Nanobody design against an antibiotic biosynthesis monooxygenase

The target is an antibiotic biosynthesis monooxygenase from Paracoccaceae: MSTQPATITAEGAGPVLEIVTFRLLDGTDEAAFLTAAAGTEALLRERGSLVRRALVRDADGLWTDVVEWTSIEAAMAAAEAVMSHPDFAPFGAMIDPGTVTMRHAPIRWRMD

The starting nanobody, numbered sequentially along its chain, is: EVQLVESGGGLVQAGGSLRLSCVASGITSLSPFMAWYRQPPGNERDWVATIPGSFTYYADSVKGRFTVSRDNAKNTLYLQMNSLEPEDTATYYCWDNFRGIWGQGTLVTVSS

Nothing here is measured in a lab: all structures, and every call on a change's effect, are computer predictions.

What does P32N, in the binder's CDR1, do? It is expected to hurt badly. The proline rests against M76, A79 and E80 on a target helix, whereas the asparagine variant cannot be placed reliably on the target. A flexible, polar residue probably replaces neither the ring's nonpolar surface nor its restraint on the loop.

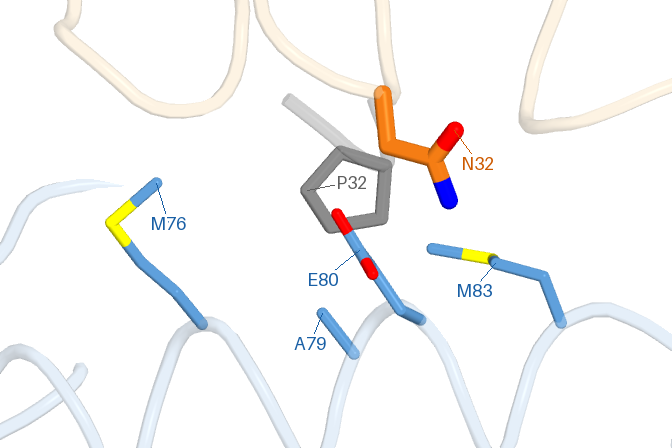
P32N near target M76, A79, E80 and M83, with the old side chain gray, the new one orange and target residues blue. Only one of the repeated predictions is pictured each time, with dashes for its possible hydrogen bonds; the text counts only contacts that most of the models share.

How does the starting binder fare with P32L, Y57L and F98W together? The trio is expected to hurt greatly. Originally, P32 meets the helix, Y57 in CDR2 touches target P97, and F98 in CDR3 spans target A75, M76, A79, M102 and H104. No dependable binding arrangement emerges with all three altered, and the blame cannot be divided.

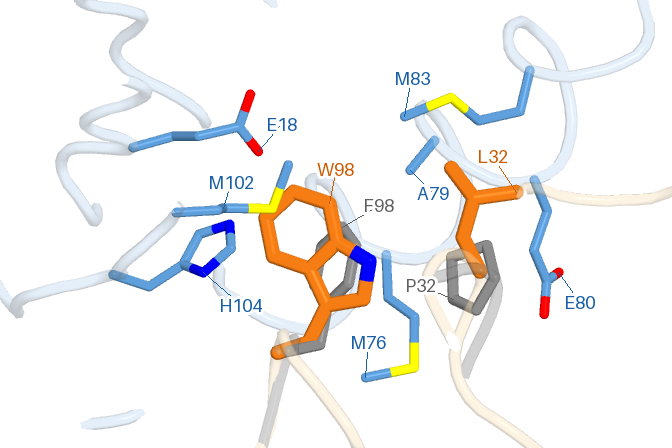
F98W and P32L, overlaid on the earlier pose, near target M76, A79, M102 and H104.

What about P52L in CDR2? This change is expected to hurt. The proline lies against target M83, and with leucine the binder's position becomes uncertain. Leucine is also nonpolar, so the ring's compactness or stiffness may be what counts.

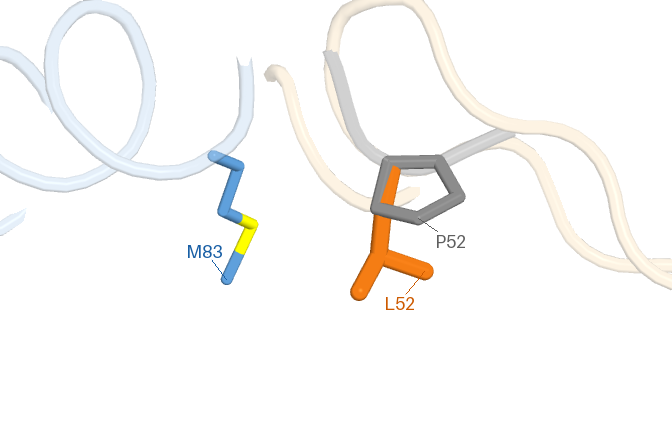
P52L beside target M83.

How does P32G compare with the starting design? It is expected to hurt severely. Glycine has no side chain to offer target M76, A79 and E80, and no credible complex is predicted. It also frees the backbone, which may unsettle CDR1.

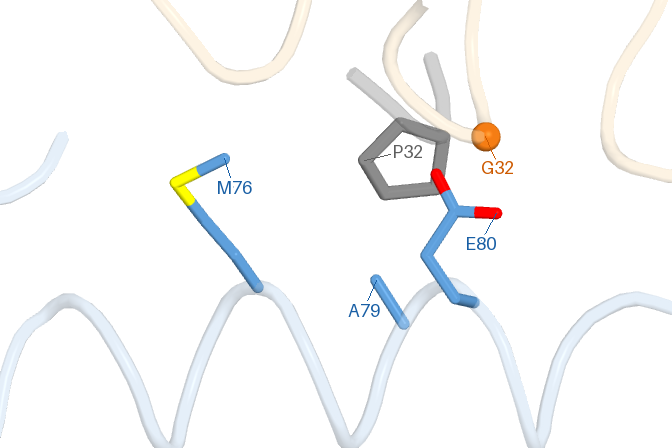
P32G beside target M76, A79 and E80.

What follows from combining P32T, F55L and F98I? Together they are expected to hurt a great deal. The binder gives up its proline at the helix, the CDR2 ring touching target M83 and S84, and the CDR3 ring bridging helix and strand. The predicted fit becomes unreliable, though no single change can be held responsible.

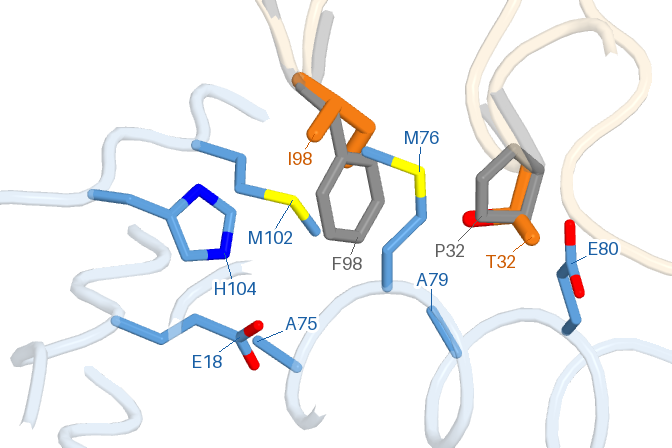
F98I and P32T, overlaid on the earlier pose, near target M76, A79, M102 and H104.

Suppose the binder takes F55Y, N97L and R99A instead? This set is expected to hurt heavily. Beforehand, F55 contacts target M83 and S84, while in CDR3, N97 grazes target M102 and R99 grazes target M76. Afterward the placement is unresolved. The added hydroxyl or an altered CDR3 shape could be at fault.

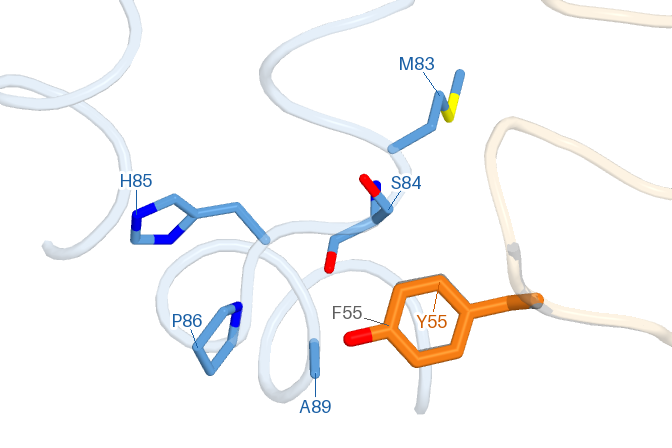
F55Y, overlaid on the earlier pose, near target M83, S84 and A89.

What does P52Y do in this round? It is expected to hurt. The proline's contact with target M83 gives way to an ill-defined complex. As with leucine, a larger side chain without proline's backbone constraint seems poorly suited here.

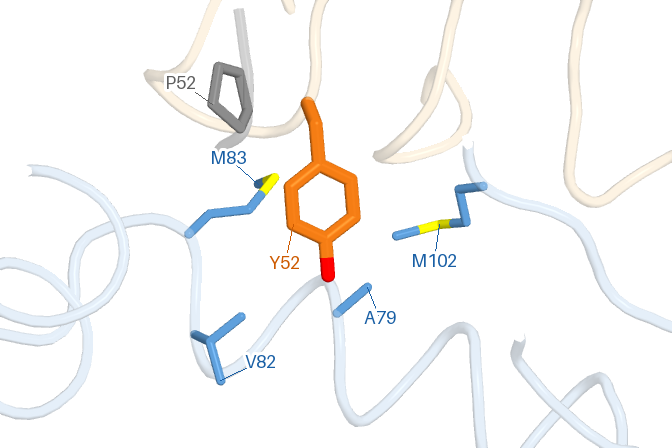
P52Y near target A79, V82, M83 and M102.

What is the effect of N97T in CDR3? It is expected to help, and this becomes the best design so far. Threonine, like asparagine, only brushes target M102, but the neighboring binder F98 now also reaches target I72. The branched threonine may steady the loop and position that ring better.

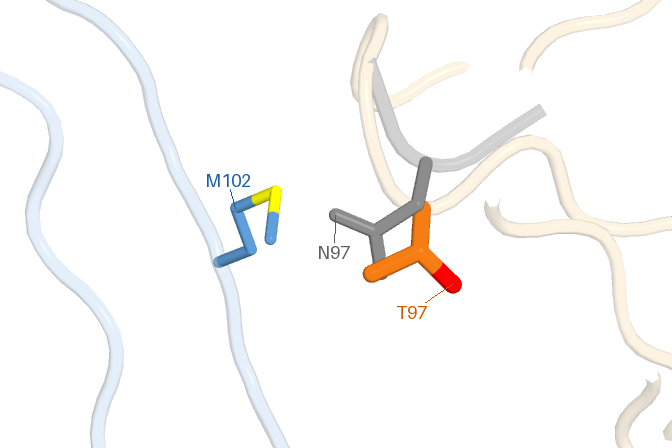
N97T beside target M102.

With T97 kept, what does T50V in CDR2 do? It too is expected to help, and is carried forward. Threonine only skims target P97, while valine sits firmly against it, and binder P52 and F55 both gain contact with target F88. Trading a hydroxyl for a methyl keeps the shape and plausibly suits the nonpolar proline ring.

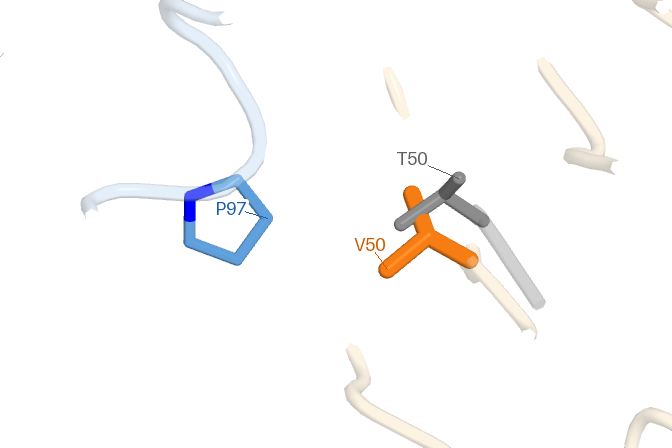
T50V beside target P97.

How does F98W alone fare on the design carrying T97 and V50? It is expected to hurt sharply. Tryptophan touches the same target residues as phenylalanine (I72, A75, M76, A79, M102 and H104), but the backbone hydrogen bond to H104 disappears. Binder F33 also loses target V100, and binder P52 and F55 lose target F88. The larger ring may nudge the whole binder out of position.

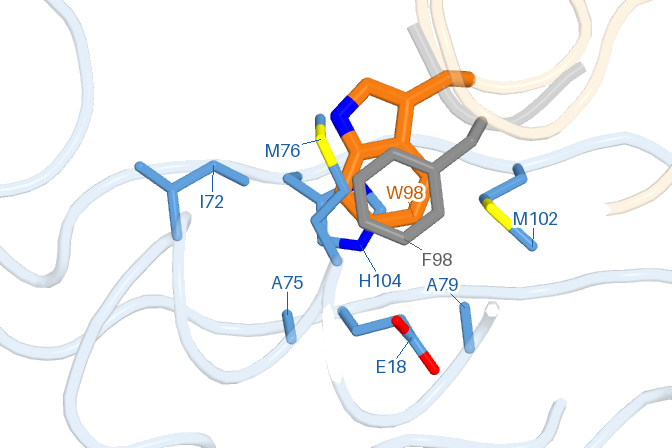
F98W among target I72, A75, M76, A79, M102 and H104.

What happens with F55S? Serine is expected to hurt greatly. In the best design so far, binder F55 nestles against target F88 and A89, and without it no trustworthy arrangement is found. A small polar side chain probably cannot cover this hydrophobic patch.

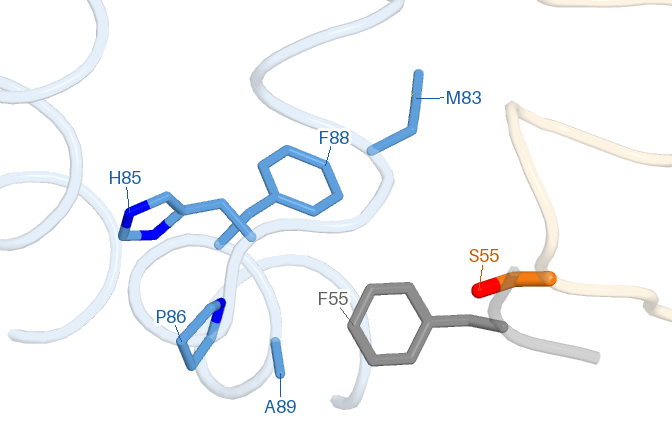
F55S near target M83, F88 and A89.

What does P32G do now that T97 and V50 are present? Again it is expected to hurt severely. The proline here touches target M83 as well as M76, A79 and E80, and glycine leaves the binder without a settled position. The gains elsewhere do not appear to make this ring dispensable.

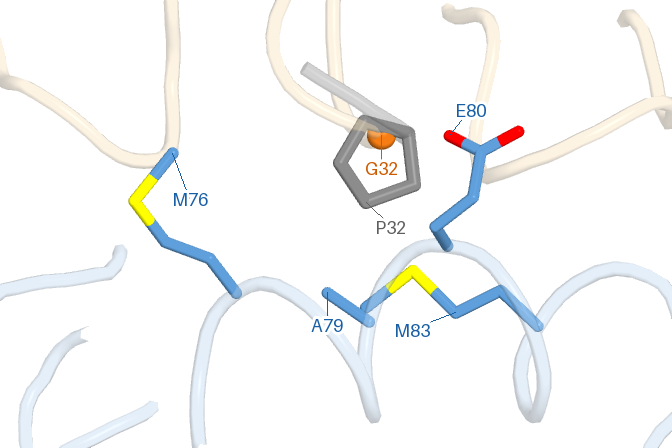
P32G beside target M76, A79, E80 and M83.

How does F55I compare with the best design so far? It is expected to hurt badly. The ring's contacts with target F88 and A89 give way to an uncertain complex. Isoleucine is hydrophobic, so nonpolar character alone seems insufficient without phenylalanine's reach and flat face.

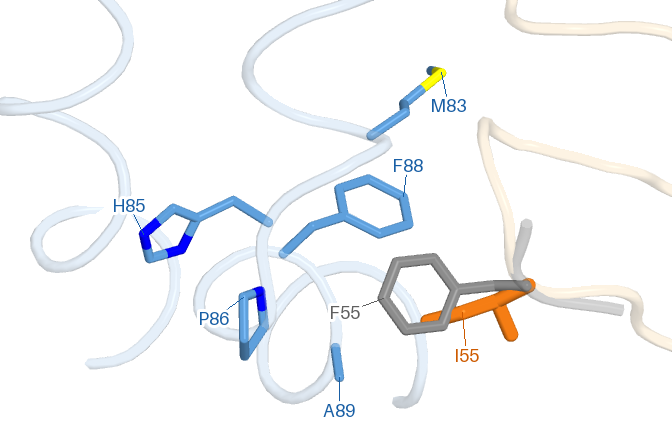
F55I, overlaid on the earlier pose, near target M83, F88 and A89.

What comes of making V50Y, F55V and T97Y at once? The combination is expected to hurt a lot. Tyrosines replace small residues facing target P97 and M102, valine replaces the ring at target F88 and A89, and the binder is no longer placed convincingly. Either crowding or the missing ring could explain this.

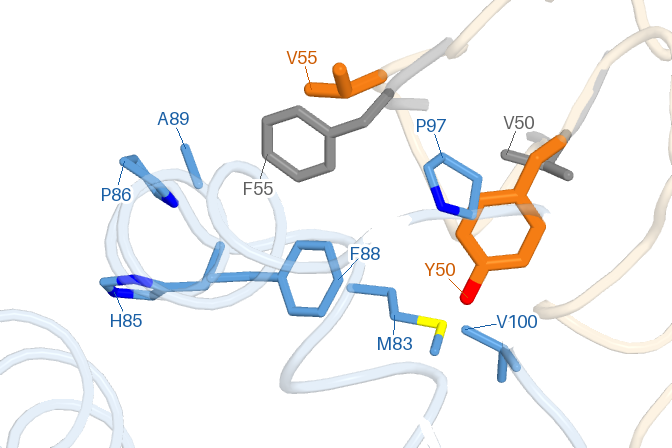
V50Y and F55V, overlaid on the earlier pose, near target F88, A89 and P97.

And F55L by itself? It is expected to hurt substantially. Leucine makes only glancing contact with target M83 and S84, instead of phenylalanine's contact with F88 and A89, and binder P52 loses target F88 too. The ring may therefore help seat the surrounding loop.

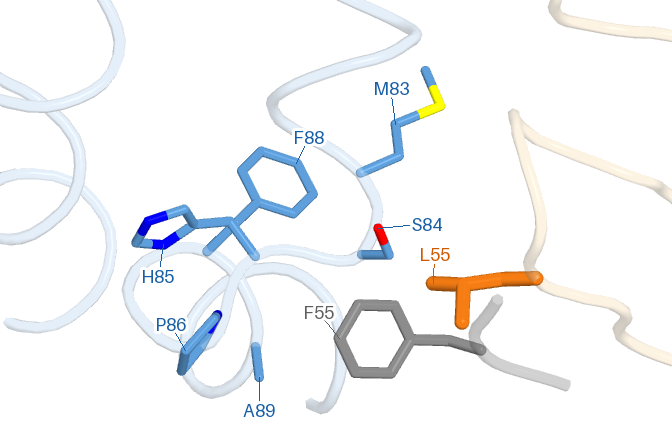
F55L near target M83, S84, F88 and A89.

What is the result of S29K and F33Y in CDR1, together with F98W? These changes are expected to help, and all three are kept. Binder S29 has no consistent target contact, whereas K29 lies along target M76 and forms a salt bridge with target E80. Binder Y33 retains target M83 and touches M102 in place of V100. W98 keeps the phenylalanine's contacts except A79 and the hydrogen bond, while binder S54 gains a backbone-to-backbone hydrogen bond with target M83. The charge pairing is a plausible contributor, but no variant isolates it. Since F98W alone is expected to hurt, its effect may depend on its partners, or they may simply outweigh it.

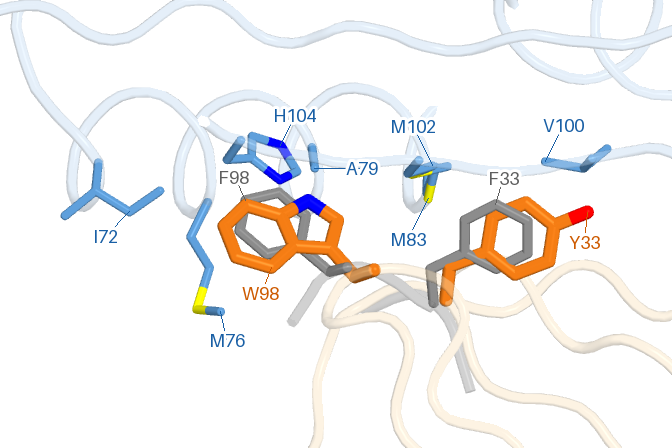
F98W and F33Y near target I72, M76, M83, M102 and H104.

The best design overall carries S29K, F33Y, T50V, N97T and F98W. It is predicted to be far better than the start, with a confidently modelled interface: EVQLVESGGGLVQAGGSLRLSCVASGITKLSPYMAWYRQPPGNERDWVAVIPGSFTYYADSVKGRFTVSRDNAKNTLYLQMNSLEPEDTATYYCWDTWRGIWGQGTLVTVSS

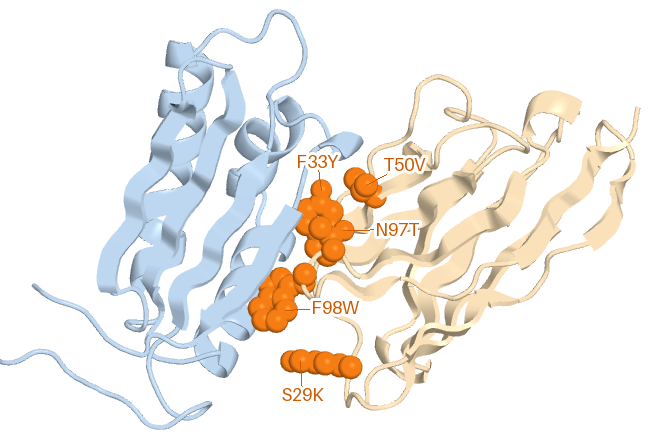
The final complex, with the target pale blue, the binder pale orange and side chains that differ from the start as orange spheres.

For this target, the predictions favor rings and compact side chains covering a largely nonpolar surface. Binder P32 belongs against target M76, A79 and E80, P52 against target M83 and F88, and F55 against target M83, H85, F88 and A89. Aromatic residues at binder positions 33 and 98 cover target M83, M102 and H104, with 98 also reaching I72, A75 and M76. Binder W47 meets target P97 and G98, and Y57 meets target A93. Valine is favored over threonine at binder position 50, facing target P97, and threonine over asparagine at binder position 97, beside target M102.

The predictions argue against replacing either binder proline, or swapping F55 for a smaller polar or aliphatic residue. They support K29 opposite target E80, Y33 and W98 only as a set, and disfavor introducing that tryptophan alone.